The target is the IFNe4 protein from Acipenseroidei.

Target sequence: MSLHSLWVSCCIALLCCQFSLGCKWIQNGQYKFKSKMTLNLLKQMGGELVMNSTVPFRYTVPPHSQKWDDILVLYEAHNQIGKLYIRNLDNLTSVSWNREHLEMFQSAVHRQSVELGKCVEDAVQEEMTISGDMGLQGNTTKRMKRYFKKLEAYLKSKNYTANAWETIRTQIWTFVIQLDLLAAANRRFTE

Starting minibinder sequence: MKGLSPVQIDDILYGRYFIAFNFPMNARESGKYSDEELKEIEKFADDAIDAIADEWKKERFGNF

The predicted pose of the binder on its target:
């Protein structure tokens, strides 16, 4: 009779499920799929992307970060990308971007924000349960907001010219690549 | 990539990502390839991107 073995196996499976909990949106491949859409839309909505045509500053993800710090980076990054374009809609008159692609890009970024936000809620609750300290989330948020404030200041300093917007589009494209690599590393961390 | 800064390593990996990401679209626009050949190109590009992600992970988290 293996009723005890079955009961123990069920308990182990439940524990493994709890310990293997991560950001489902990342783990199930939906983040990667949506990010491919985001990158394609950024590429298609404007002129040819030139990889070395970027601002003289960048966001640097720390070389060794905690799993939930990565989720916070991904979430806040998409939130700030969305805000950058929404806040500056009236300042987009200089570009001849495809407006359907721009709108689809904004929608893809928003979807990433919403789904990553669910993961952030789970990560915040886990951190509070373990440590009771939420200070780490504040650091990531401040660094990301500072980076986007510099991007917006760059646009303003260039009087929102088409060239300045194309530089920002290239910068955001390369930044989303960094986010893809971070998400890929986060997914493989559970293996 | 010994002797390179983290910024230089990222730039190299991002450049490779850019090429691998854009090649399937460029191939489709060229008109040179059949639908079956485009499927193989897309698979190759996806595999290349996965390899770049693996390299990036090793550089960031280290195995040493």

Every structure and outcome here is computed, not measured in an experiment.

## Mutant 1: F21W and N22F

Would ordering F21W with N22F give me a better binder than the starting parent?

Prediction: No, a worse one. In the binder's first helix, F21 rests against target K36, L39, N40 and W173, while N22 hydrogen-bonds to target K43. The mutant cannot be placed reliably, perhaps because the larger rings crowd this patch.

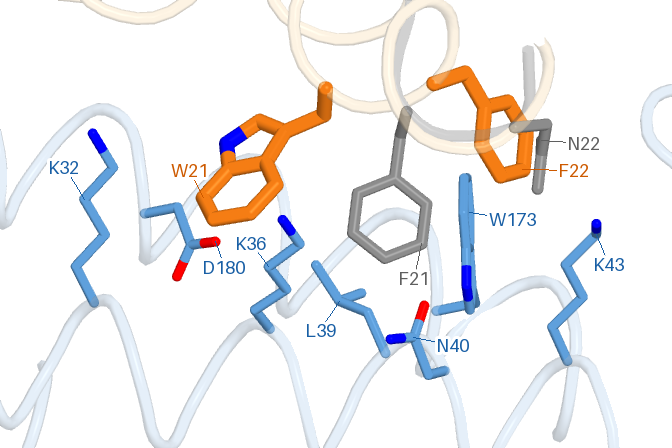
F21W and N22F near target K36, K43 and W173, with old side chains gray, new ones orange and target residues blue. These views use one predicted model apiece and draw its polar contacts as dashes; the text counts only contacts that most of the models share.

## Mutant 2: N22D and E59V

Could N22D with E59V boost affinity?

Prediction: No, binding likely stays level, and the parent is kept. D22 turns the hydrogen bond with target K43 into a salt bridge, without evident benefit. Position 59, in the binder's second helix, makes no lasting contact either way.

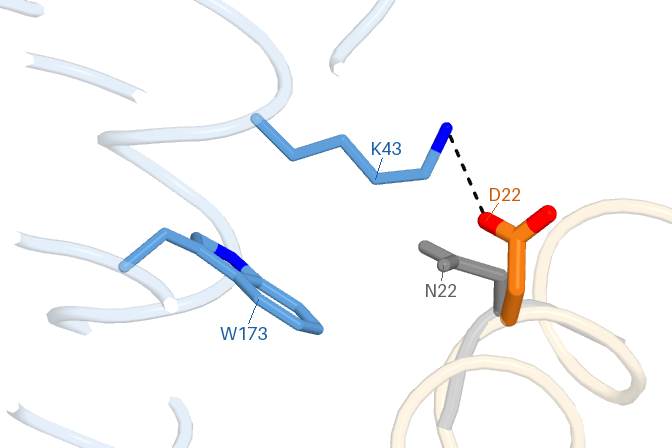
N22D beside target K43 and W173.

## Mutant 3: Y14I and D50E

How do Y14I and D50E affect binding?

Prediction: Positively, most likely, making this the new parent. In the first helix, I14 keeps tyrosine's contacts with target I177 and Q178 and trades L181 for T174. In the second, D50 only grazes the target, whereas the longer E50 forms salt bridges with its K32, R187 and R188. Either mutation could supply the gain.

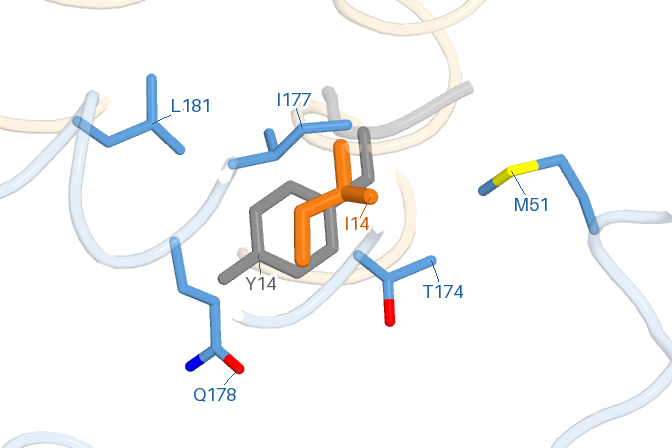
Y14I among target T174, I177, Q178 and L181.

## Mutant 4: I14V and R60M

Is I14V with R60M beneficial, detrimental or neutral?

Prediction: Strongly detrimental. No dependable bound structure emerges. Valine may be too short to fill I14's place against target T174, I177 and Q178, and methionine cannot reproduce R60's hydrogen bond to the backbone of target V61.

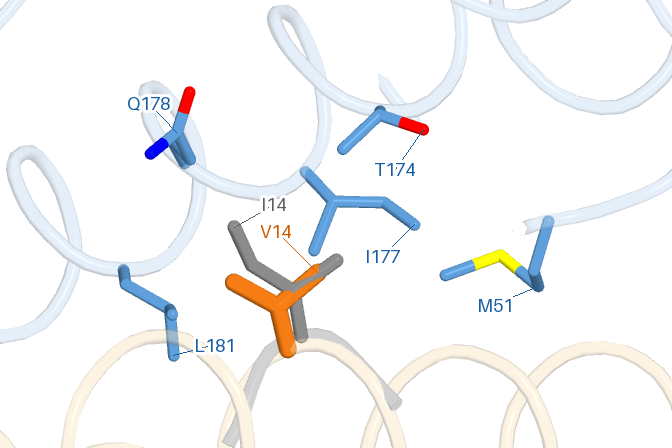
I14V facing target T174, I177 and Q178.

## Mutant 5: E50D and K57R

Is E50D with K57R worth pursuing?

Prediction: Not for binding, which is about unchanged, so the parent stays. D50 retains only the salt bridge to target K32. R57 keeps lysine's contact with target A185 but loses F189. The missing contacts seem dispensable in this combination.

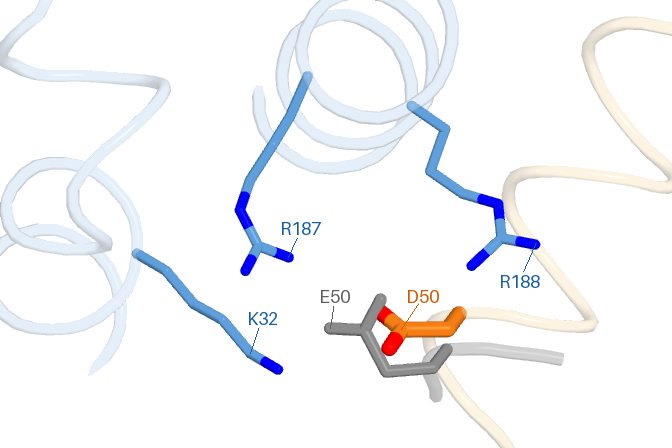
E50D near target K32, R187 and R188.

## Mutant 6: D11P

Is the D11P mutant a weaker or stronger partner for the target?

Prediction: Far weaker, it appears. D11 forms a salt bridge with target R58, while the mutant has no trustworthy placement. Proline removes the charge and may also distort the first helix, since it lacks a backbone amide hydrogen.

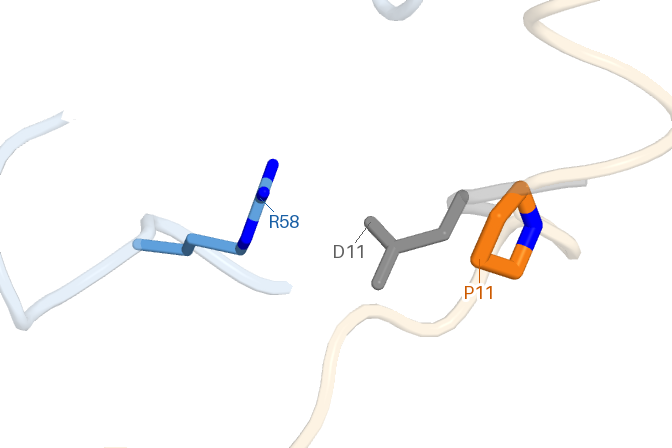
D11P opposite target R58.

## Mutant 7: F21L

Would ordering F21L give me a better binder?

Prediction: No, a worse one. Leucine still reaches target K36, L39 and W173 but misses N40. Binder Y17 and N22 also lose their packing against target L39 and K43, respectively. Phenylalanine's broad ring probably fills this space better.

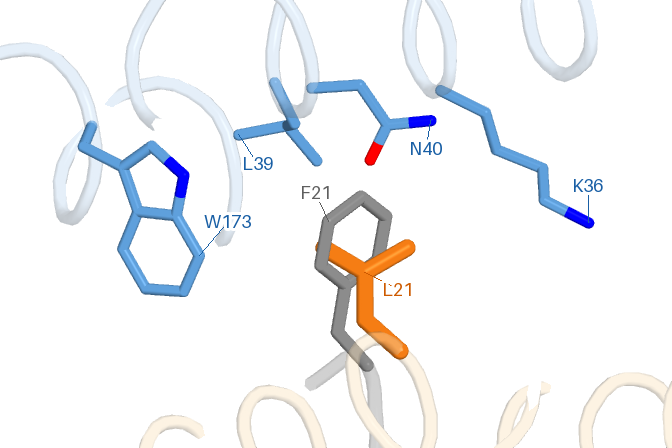
F21L against target K36, L39, N40 and W173.

## Mutant 8: F18I

Could F18I boost affinity for the target?

Prediction: Yes, likely by a large margin, and it becomes the parent. F18, in the first helix, lies against target L49, M51 and W173. Isoleucine keeps W173 and exchanges the other two for I177. Its compact, branched shape may seat the binder better, as binder A53 also gains contact with target L181, and W56 with target V61.

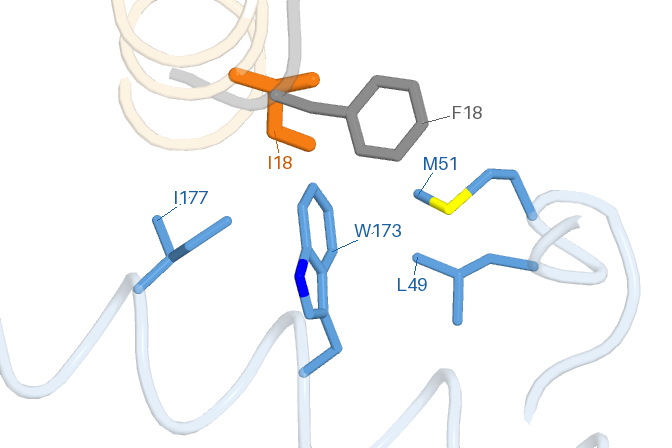
F18I among target L49, M51, W173 and I177.

## Mutant 9: I14Y and A53E

What impact do I14Y and A53E have on binding?

Prediction: Very negative, most likely. The parent sets I14 against target T174, I177 and Q178, and A53 against target L181. The mutant's position is uncertain. Restoring the bulky tyrosine could hurt, as could pushing a charge against leucine.

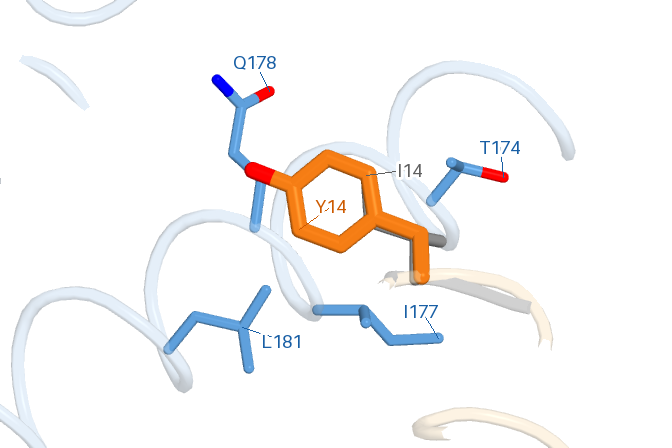
I14Y, overlaid on the parent's pose, near target T174, I177 and Q178.

## Mutant 10: E50L

Which label fits E50L: beneficial, detrimental or neutral?

Prediction: Detrimental. In this parent, E50 forms salt bridges with target K32 and R187. Leucine loses both and merely brushes target R188, suggesting that this basic patch prefers an acidic partner.

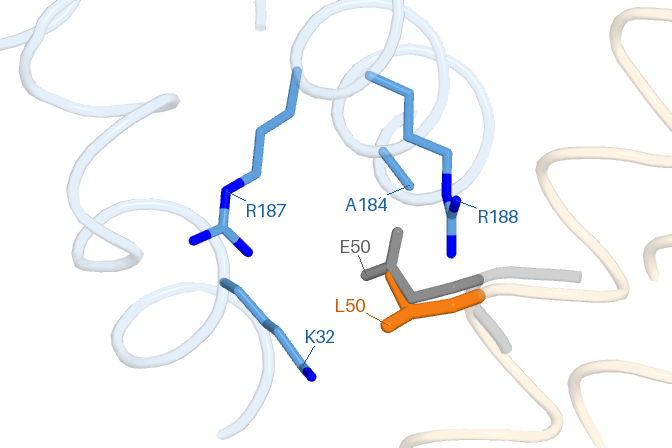
E50L beside target K32, R187 and R188.

## Mutant 11: V7D and W56Y

Is V7D with W56Y worth pursuing?

Prediction: No, it binds far worse. D7 replaces valine's packing against target R58 with a salt bridge. Y56, smaller than tryptophan, keeps target L181 and L182 but loses V61. Binder I14 also loses packing, and Y17 its hydrogen bond to target D180, so the damage may spread beyond the mutated sites.

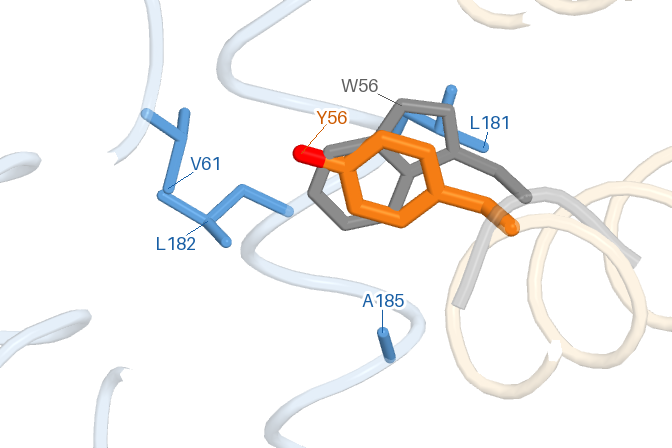
W56Y near target V61, L181 and L182.

## Mutant 12: D10N

Does D10N make a weaker or stronger partner?

Prediction: Much weaker, it appears. Both side chains only skim target T60 and Q178 from the first helix, so local contacts do not explain the drop. The lost charge may matter, or shifts elsewhere: binder A53 leaves target L181, and R60 swaps target V61 for other partners.

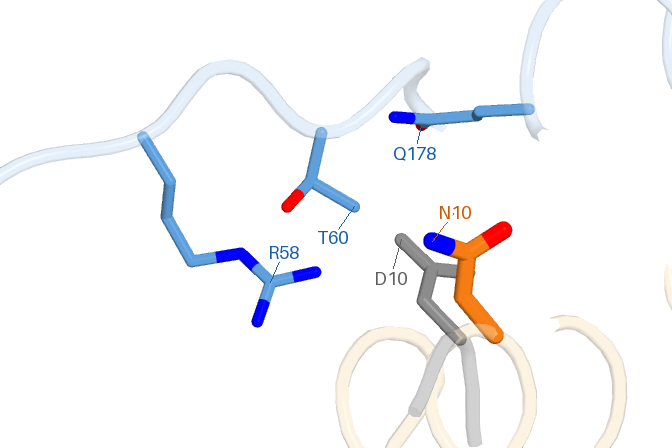
D10N near target R58, T60 and Q178.

## Mutant 13: P24D and E50D

Would ordering P24D with E50D give me a better binder?

Prediction: Yes, and both mutations carry forward. P24 has no stable target contact, and D24 only grazes target K36, though removing proline might ease the first helix. D50 keeps the bridges to target K32 and R187 and adds R188. Neither mutation is tested alone, and E50D with K57R comes out level, so the credit is unresolved.

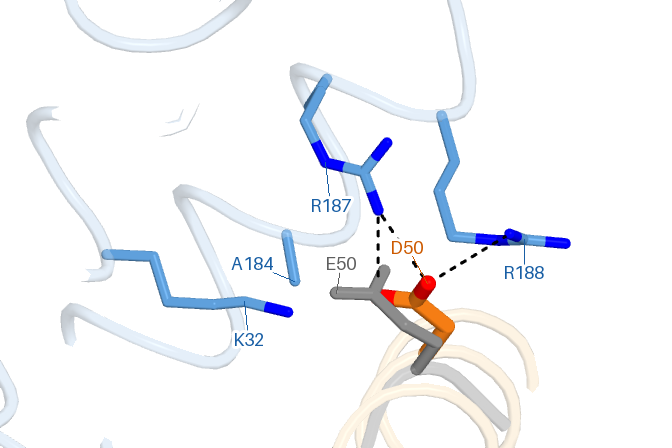
E50D facing target K32, A184, R187 and R188.

## Mutant 14: D10E and K57M

Could D10E with K57M boost affinity?

Prediction: No, it likely reduces binding sharply. E10 keeps the hydrogen bond that D10 now makes to target Q178 and adds a salt bridge to target R58. M57 touches target F189 as well as A185. Losses elsewhere may outweigh these gains: binder A53 parts from target L181, and binder R60 and F61 from target V61.

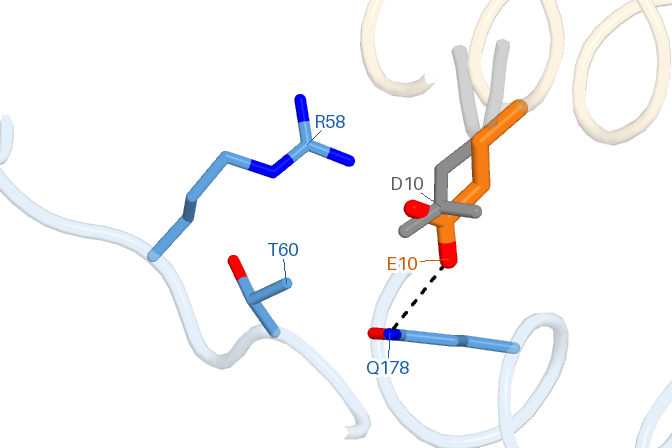
D10E beside target R58, T60 and Q178.

## Mutant 15: D50R and W56Y

How would you describe the impact of D50R with W56Y?

Prediction: Strongly negative, most likely. R50 gives up the bridges to target K32, R187 and R188, which plausibly repel it. Y56 holds target L181 and A185 but loses L182, and binder A53 loses its packing too. Both mutations may contribute.

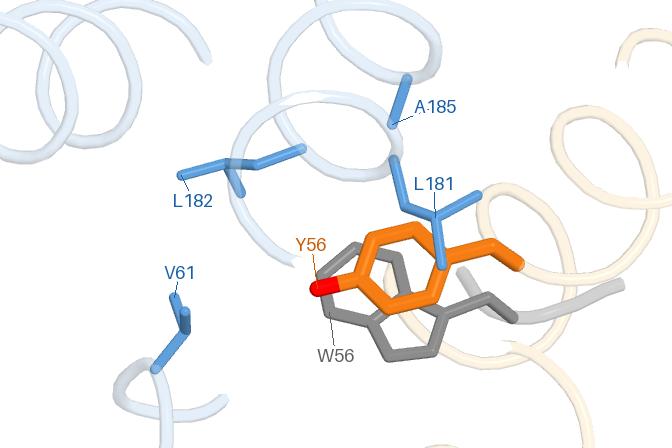
W56Y against target L181, L182 and A185.

## Mutant 16: L13D and D54E

Is L13D with D54E beneficial, detrimental or neutral?

Prediction: Detrimental. Binder position 13 hardly meets target L181 before or after. In the second helix, D54 packs against target R188 and forms a salt bridge with it. E54 does neither, and binder D50 loses its own bridge there. Side-chain length may matter as well as charge.

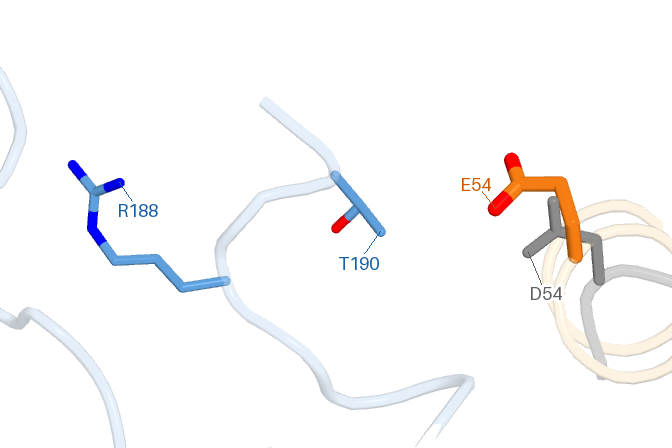
D54E near target R188 and T190.

## Mutant 17: D10Y and K57S

Is D10Y with K57S worth pursuing?

Prediction: No, it binds far worse. Y10 hydrogen-bonds to the backbone of target Q178, aspartate's partner residue, and adds packing there and on L181. S57 still touches target A185. The large ring may shift the binder, whose V7, Y17 and A53 lose target R58, L39 and L181, respectively.

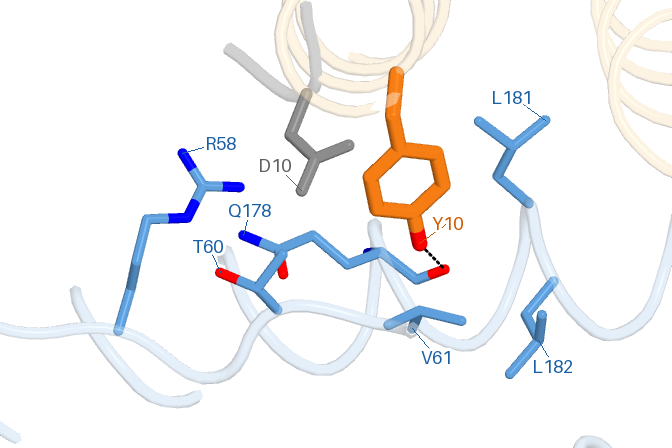
D10Y among target R58, Q178 and L181.

## What the target wants

The best design is mutant 13, predicted to bind far better than the start. It carries Y14I, F18I and P24D, with position 50 back at aspartate.

Final sequence: MKGLSPVQIDDILIGRYIIAFNFDMNARESGKYSDEELKEIEKFADDAIDAIADEWKKERFGNF

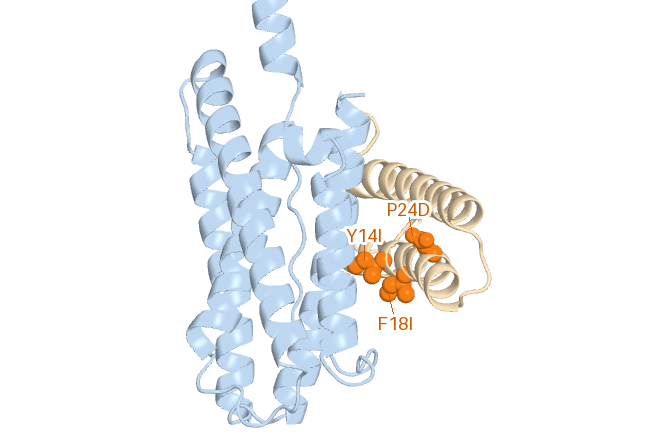
The final complex, with the target pale blue, the binder pale orange and side chains that differ from the start as orange spheres.

The predictions favor a closely fitted hydrophobic face against target W173, I177, L181 and L182. On the binder, that means isoleucine at 14 and 18, aromatic Y17 and W56, and a small A53, with phenylalanine at 21 against target L39. Single mutations support the choices at 18 and 21. The others rest on paired mutations or contacts alone.

Around that face, the predictions favor acids: binder D11 for target R58, D50 for target K32, R187 and R188, and D54 for target R188. Glutamate also serves at 50. Binder D10, beside target Q178, is best left as aspartate, and R60 supplies a hydrogen bond to the backbone of target V61.

They disfavor proline at 11 and leucine at 50 and, less certainly, arginine at 50 or extra bulk at 14, 21 and 53. They also caution against chasing new contacts, since several mutants gain a salt bridge, lose packing elsewhere and are predicted to bind far worse.